Student: The target is aspartate 1-decarboxylase, with this sequence: MYRTMMSGKLHRATVTEANLNYVGSITIDEDLIDAVGMLPNEKVQIVNNNNGARLETYIIPGKRGSGVICLNGAAARLVQEGDKVIIISYKMMSDQEAASHEPKVAVLNDQNKIEQMLGNEPARTIL

The starting design is a 63-residue minibinder: SEAARQARIERLETKIVQAENMIKFLQAMIGMGPTDELYAFLGMAKRDLAMFRRQLAEVKAQQ

Folding the sequences together gives this model.
């Protein structure tokens, strides 16, 4: 049996720009996507903590070390600069793969630097 | 101030990388299925890149 599992998460990412002028995408500092096992062009879910919006879009890599989190195109209508978002990747795997799967979770500070890495997200983790 | 100048340099460098990578993304999408909208987005990204590069050169020349 196959099931969809969370593979990576950027927790409490701060939106640094919302740009209506480009094709629908999210630009993410490439250090961040590397840290959680995400890839350029990968489809991710974005959950906006400030307004409850949920959307899916594709990753474009941003300048390493910049902390950039920029929503482009129609996705930009669902955020404002400064909003806190959760960026989540998923992958499909077998039950055997899922039994040993360890998602990569990064908790970010207000500058979008990694404050903490979590292997398996602890139950009842305080946000 | 020097802090403000350095912050502007960093912002422009970030925008340059963003525009370069947007161009790469749009070129790949055009290769799979060209549309007038994709070419328009590509033109916008190329103009923005040229503008950011010019602005960066100007800021760096001010020392």
């Amino acid at each position: 049996m196959y099931r969809t599992m969370m593979s990576g998460k950027l927790h409490r990412a701060t939106v640094t720009e919302a740009n209506l002028n480009y094709v629908g995408s999210i630009t993410i500092d490439e250090d961040l996507i590397d840290a959680v096992g995400m890839l350029p062009n990968e489809k991710v879910q974005i959950v906006n903590n400030n307004n409850g919006a949920r959307l899916e879009t594709y990753i474009i890599p941003g300048k390493r070390g910049s902390g950039v989190i920029c929503l482009n195109g129609a996705a930009a209508r669902l955020v404002q600069e400064g909003d806190k978002v959760i960026i989540i990747s998923y992958k499909m795997m077998s039950d055997q793969e899922a039994a040993s799967h360890e998602p990569k979770v990064a908790v970010l500070n207000d500058q979008n630097k990694i404050e903490q890495m979590l292997g398996n997200e602890p139950a009842r983790t305080i946000l | 101030s020097e802090a403000a100048r350095q912050a502007r340099i960093e912002r422009l460098e970030t925008k340059i990388v963003q525009a370069e990578n947007m161009i790469k993304f749009l070129q790949a999408m055009i290769g799979m299925g060209p549309t007038d909208e994709l070419y328009a987005f590509l033109g916008m990204a190329k103009r923005d890149l040229a503008m950011f590069r010019r602005q960066l050169a100007e800021v760096k020349a001010q020392q």

How does it sit on the target?

Tutor: Every structure and effect here is a computed prediction, with nothing measured in a laboratory. Two binder helices meet the target. On helix 1, Glu13, Thr14 and Val17 gather around target Lys63, Lys15 forms a salt bridge with target Glu17, and Asn21 hydrogen-bonds to the backbone of target Pro61. Further along, Met22, Phe25, Leu26 and Met29 cover a largely nonpolar patch that includes target Tyr22, Val23 and Ile60. Helix 2 sets Phe41, Met44, Ala45 and Asp48 against the target loop running from Asn21 to Val23.

Student: With that as the baseline, what does L26K do?

Tutor: This mutant is expected to be a far weaker binder. Binder Leu26 rests against target Val23, and with lysine there, no reliable binding pose emerges. A charged group is probably a poor neighbor for that nonpolar side chain.

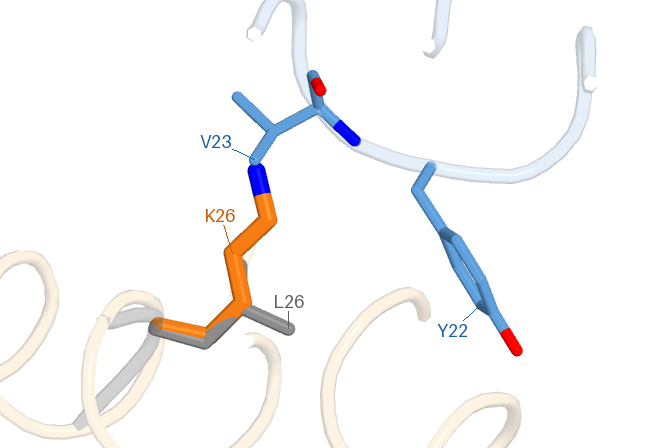
L26K laid onto the baseline pose near target Tyr22 and Val23, with the old side chain gray, the new one orange and target residues blue. In every panel, a dashed line is a polar contact in that particular model; only those that persist from model to model count as bonds in the text.

Student: What about M22W?

Tutor: It is predicted to be severely damaging. Binder Met22 fits among target Tyr22, Ile60 and Asn72, whereas the mutant cannot be placed with confidence. Tryptophan is also hydrophobic, but its rigid rings may be too bulky for a space that suits a flexible chain.

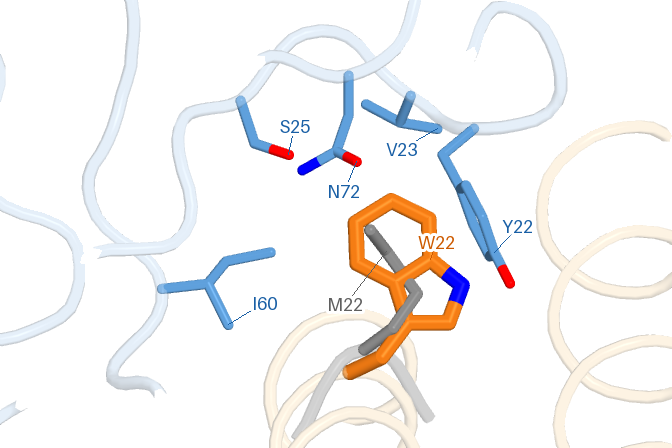
M22W among target Tyr22, Ile60 and Asn72.

Student: And M22L/D48Y?

Tutor: The pair is computed to be highly unfavorable. It puts a branched side chain in place of binder Met22 and removes the Asp48 carboxylate that hydrogen-bonds to target Tyr22. The resulting pose is uncertain, and either substitution could be responsible.

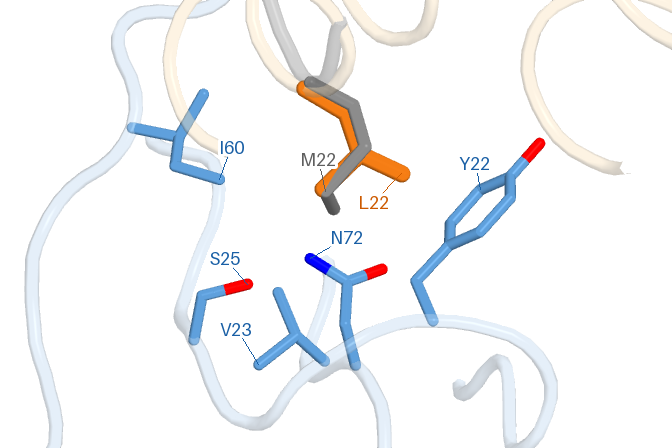
M22L overlaid on the baseline pose beside target Tyr22, Ile60 and Asn72.

Student: How does Q18M/M29Y fare?

Tutor: It is predicted to be tolerated, with no real gain, so the baseline stays. Binder Met18 keeps glutamine's contact with target Thr27 and also reaches target Cys70, while Tyr29 gives up methionine's contact with target Val23. These changes may cancel, or each may matter little.

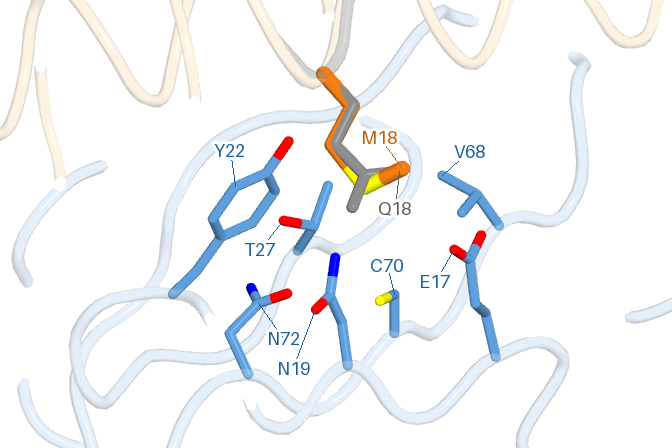
Q18M near target Glu17, Thr27 and Cys70.

Student: What happens with L26Y/M29L?

Tutor: A weaker binder is expected. Both original side chains lean on target Val23, and the mutant has no dependable pose. A larger ring at 26 or a shorter reach at 29 might spoil that fit.

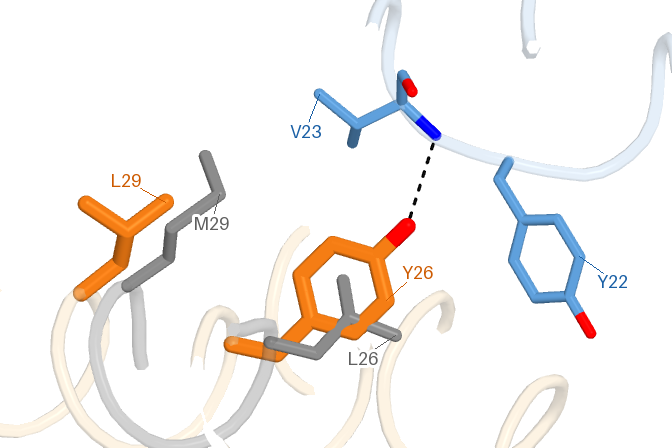
L26Y/M29L beside target Tyr22 and Val23.

Student: What about A28M/D48I?

Tutor: This pair is predicted to be advantageous and becomes the baseline. Binder Met28 reaches target Asn41, where alanine makes no lasting contact. Ile48 trades aspartate's hydrogen bond for packing against target Asn21 and Tyr22. Elsewhere, binder Gln18 gains contact with target Tyr22 and a hydrogen bond to target Asn72, while Met29 slips off target Val23. Added packing may explain the gain, though neither substitution can be credited alone.

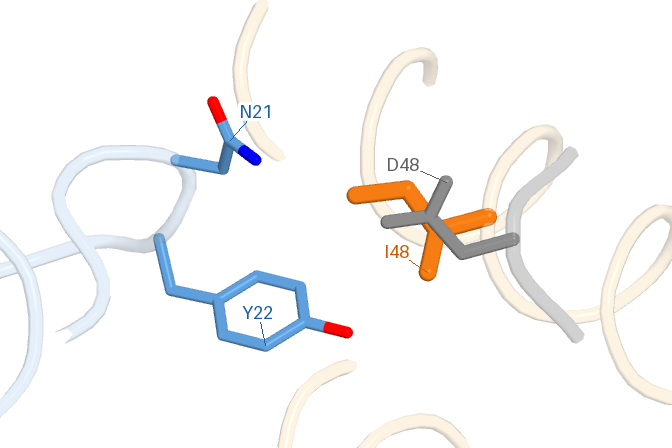
D48I next to target Asn21 and Tyr22.

Student: What does F41D do on that baseline?

Tutor: It is computed to be unfavorable. Binder Phe41 lies against target Tyr22 and Val23. Aspartate keeps the tyrosine contact but exchanges packing on the valine for a hydrogen bond to its backbone. Binder Gln18 also loses its new contacts, and Met22 loses touch with target Val23, so the added bond apparently fails to cover the losses here.

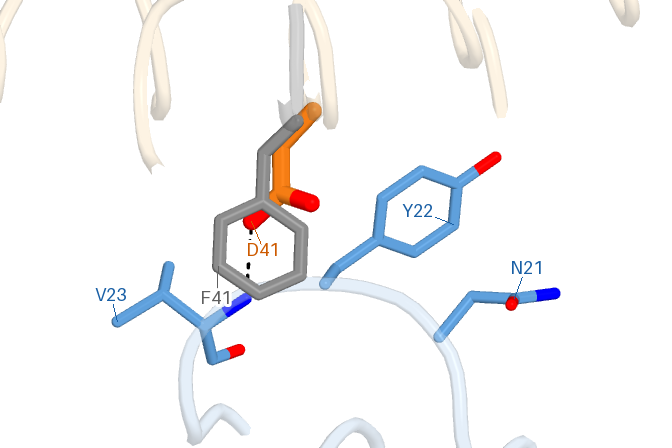
F41D beside target Asn21, Tyr22 and Val23.

Student: And V17D/M44F?

Tutor: The mutant is expected to bind far more weakly. In the baseline, binder Val17 touches target Lys63 and Met44 touches target Asn21, but the mutant has no trustworthy pose. Aspartate might seem a natural partner for lysine, yet valine may be using the lysine's hydrocarbon stem. The ring at 44 could also crowd the target loop.

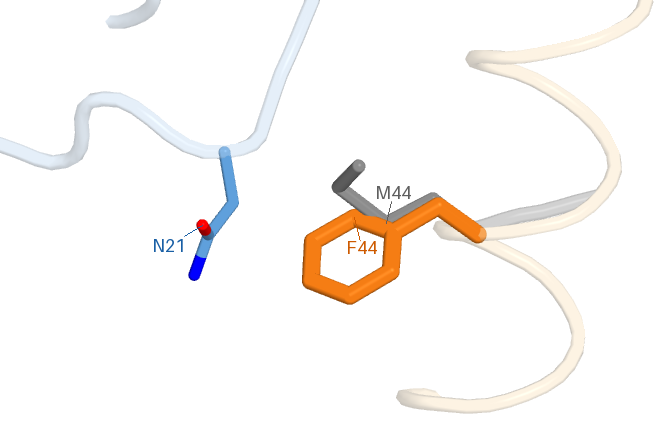
M44F laid onto the baseline pose by target Asn21.

Student: How about T14I?

Tutor: It is predicted to be very damaging. Binder Thr14 nestles against target Ser66 and Val68, and isoleucine leaves the binder's placement in doubt. Both residues branch near the backbone, so the likely trouble is the extra bulk or the missing hydroxyl.

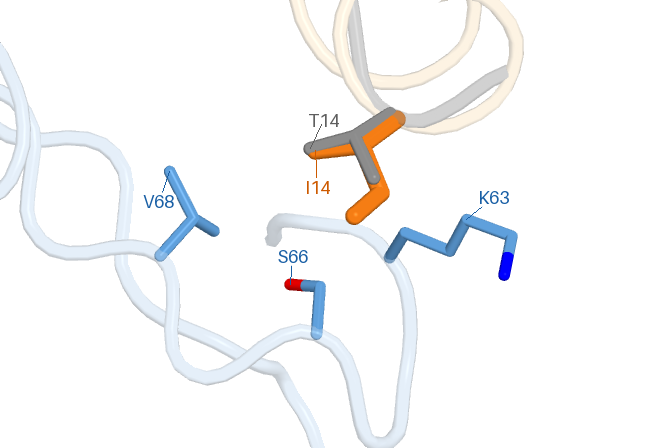
T14I overlaid on the baseline pose near target Lys63, Ser66 and Val68.

Student: What comes of F25K?

Tutor: That substitution is computed to be strongly unfavorable. Binder Phe25 spans target Val23, Asn41, Tyr58 and Ile60, and no convincing complex is predicted with lysine. A slender, charged chain presumably cannot stand in for a broad ring on this mostly hydrophobic surface.

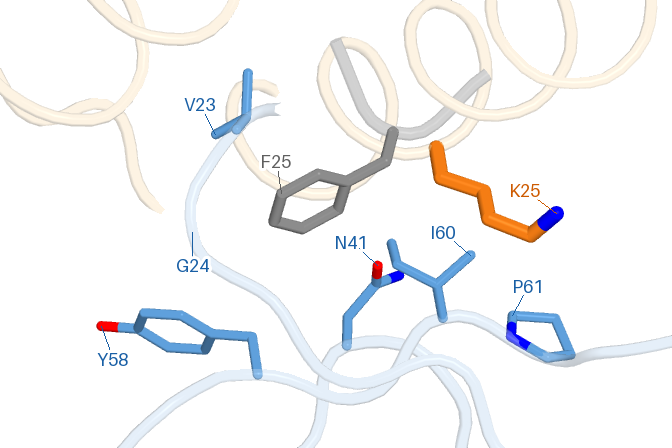
F25K among target Val23, Asn41, Tyr58 and Ile60.

Student: And I48E?

Tutor: This mutant is expected to be a stronger binder and is carried forward. Binder Glu48 replaces isoleucine's packing on target Asn21 and Tyr22 with a hydrogen bond to that tyrosine, which binder Met44 now touches too. Binder Gln18 leaves target Tyr22 and Asn72 to hydrogen-bond with target Glu17, and Thr14 loses target Val68. Glutamate restores the kind of bond that Asp48 makes, perhaps with a more comfortable reach.

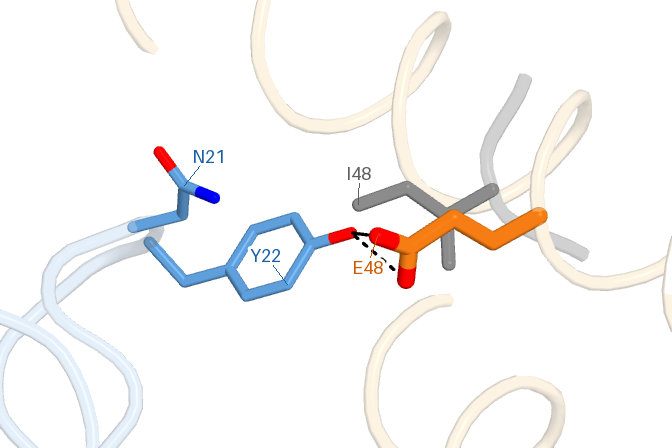
I48E beside target Asn21 and Tyr22.

Student: What does K15R/V17R do?

Tutor: It is predicted to be badly damaging. The baseline has binder Lys15 paired with target Glu17 and Val17 against target Lys63, while the mutant's pose is unresolved. Arginine could in principle keep the salt bridge, but at 17 it brings positive charge near a lysine. Repulsion is plausible, although the pair doesn't isolate it.

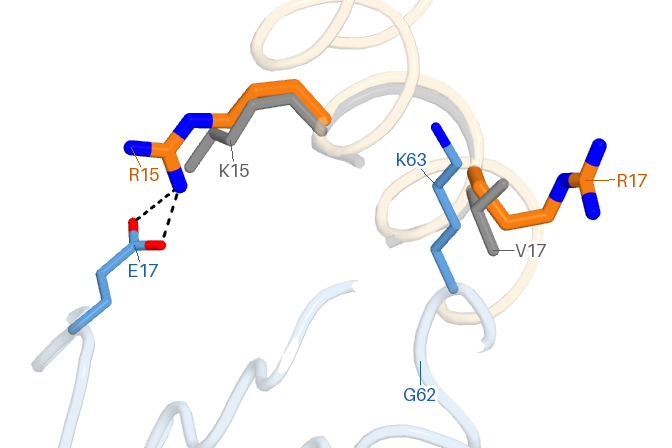
K15R/V17R near target Glu17, Gly62 and Lys63.

Student: How does F25V compare?

Tutor: A much weaker binder is expected. Binder Val25 still touches target Tyr58 and Ile60 but lacks the ring's contacts with target Val23 and Ser25, and Met28 comes away from target Asn41. Binder Thr14 and Met29 regain target Val68 and Val23, respectively, without making up the difference. Position 25 seems to need size as well as hydrophobicity.

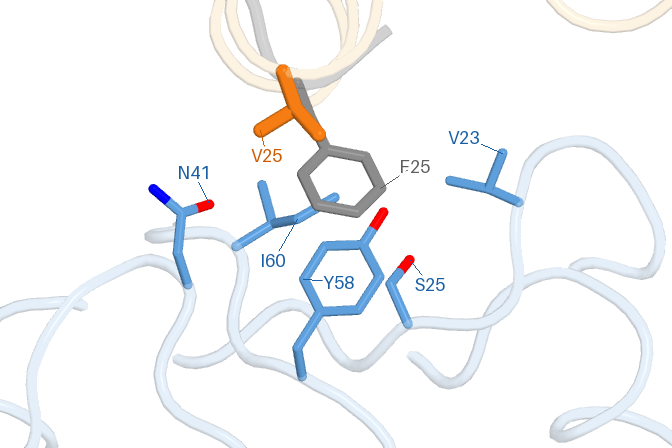
F25V with target Val23, Ser25, Tyr58 and Ile60.

Student: What about E13Y/M28H?

Tutor: The combination is computed to be unfavorable. Binder Tyr13 lies against target Lys63 as glutamate does, and Glu10 gains a salt bridge to that lysine. His28, however, fails to hold methionine's contact with target Asn41. That loss may be the cost, but so may removing the negative charge at 13.

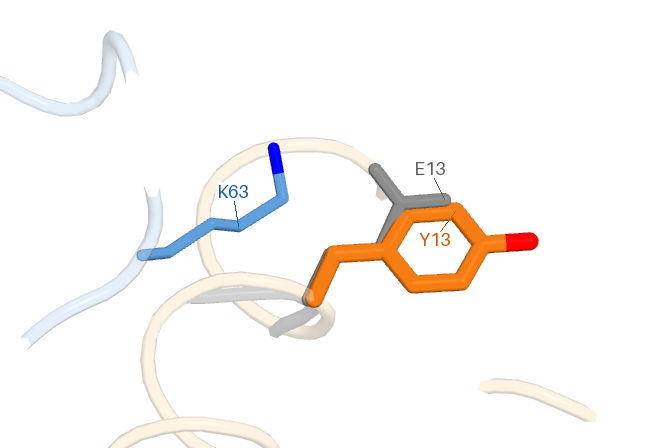
E13Y next to target Lys63.

Student: And F25L/L26F?

Tutor: This swap is predicted to be highly damaging. Binder Phe25 covers target Val23, Ser25, Tyr58 and Ile60, whereas Leu26 only grazes target Tyr22 and Val23 in this baseline. The mutant cannot be positioned reliably. Moving the ring along by one residue turns it about a hundred degrees around the helix, probably away from the surface it covers.

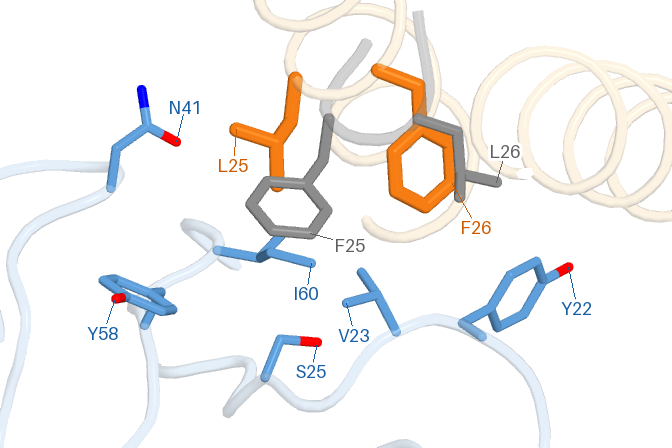
F25L/L26F near target Tyr22, Val23, Tyr58 and Ile60.

Student: What happens with M29R/F41D?

Tutor: It is computed to be favorable and becomes the baseline. Binder Arg29 only brushes target Val23, as methionine does. Asp41 again keeps contact with target Tyr22 and swaps packing on target Val23 for a backbone hydrogen bond. This time the backbone of binder Ala45 gains a hydrogen bond to target Tyr22, Glu48 adds packing there, and Thr14 regains target Val68.

F41D alone is predicted to be damaging alongside Ile48, so its surroundings seem to matter. The difference could come from Arg29, Glu48 or both, and the contacts show no clear role for the arginine.

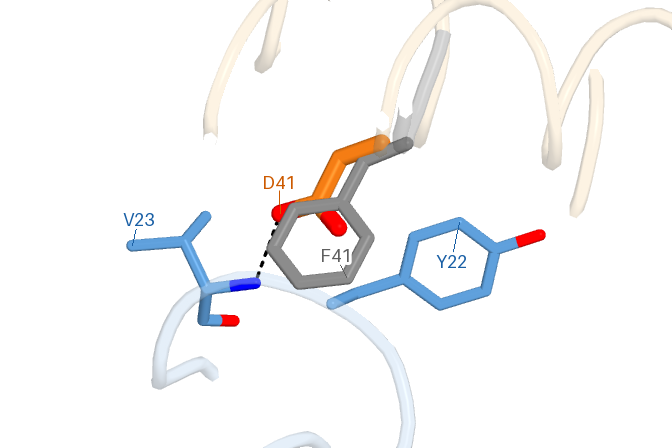
F41D beside target Tyr22 and Val23.

Student: What does Q27R do?

Tutor: It is predicted to be neutral and is not kept. Neither glutamine nor arginine at binder position 27 stays in contact with the target, which fits the lack of effect.

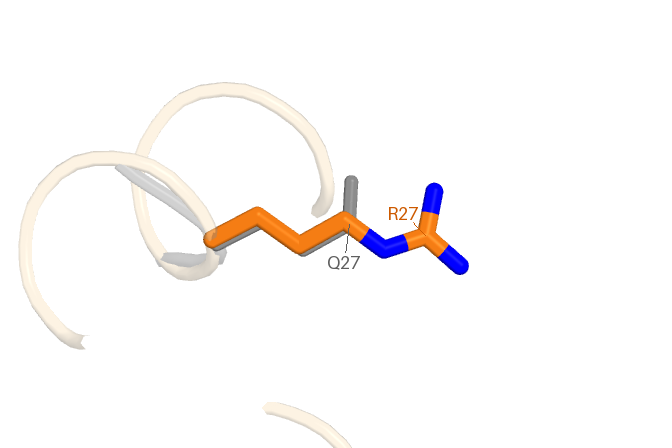
Q27R, with no target residue close enough to be drawn.

Student: Which design comes out best overall?

Tutor: The one carrying A28M/M29R/F41D/D48E, which is expected to be a far stronger binder than the start and has a confidently modelled interface. Its sequence is: SEAARQARIERLETKIVQAENMIKFLQMRIGMGPTDELYADLGMAKRELAMFRRQLAEVKAQQ

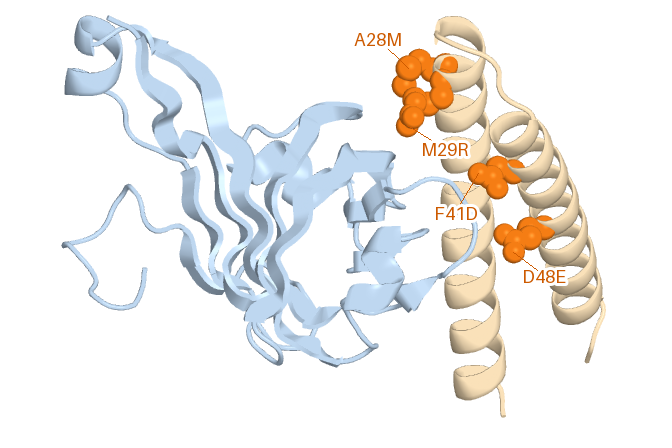
The final complex, with the target pale blue, the binder pale orange and the A28M/M29R/F41D/D48E side chains as orange spheres.

Student: So what does this target want from a binder?

Tutor: The predictions favor a closely fitted hydrophobic center on helix 1: a broad ring, Phe25, over target Val23, Ser25, Tyr58 and Ile60, and a flexible Met22 among target Tyr22, Ile60 and Asn72. Around it, the best design has Met28 reaching target Asn41, and compact Thr14 and Val17 by target Lys63. Its polar contacts include binder Lys15 and Gln18 with target Glu17, and binder Asn21 with the backbone of target Pro61, though none of those three is varied alone.

On helix 2, they favor surrounding target Tyr22 with both packing and hydrogen bonds, through Met44, Ala45 and Glu48. Binder Asp41 bonds to the neighboring target backbone, but appears in an improved design only alongside Arg29 and Glu48.

They disfavor a small or charged residue at binder position 25, tryptophan at 22, isoleucine at 14 and lysine at 26. Charge of either sign at 17 also looks risky, although that evidence comes only from paired substitutions.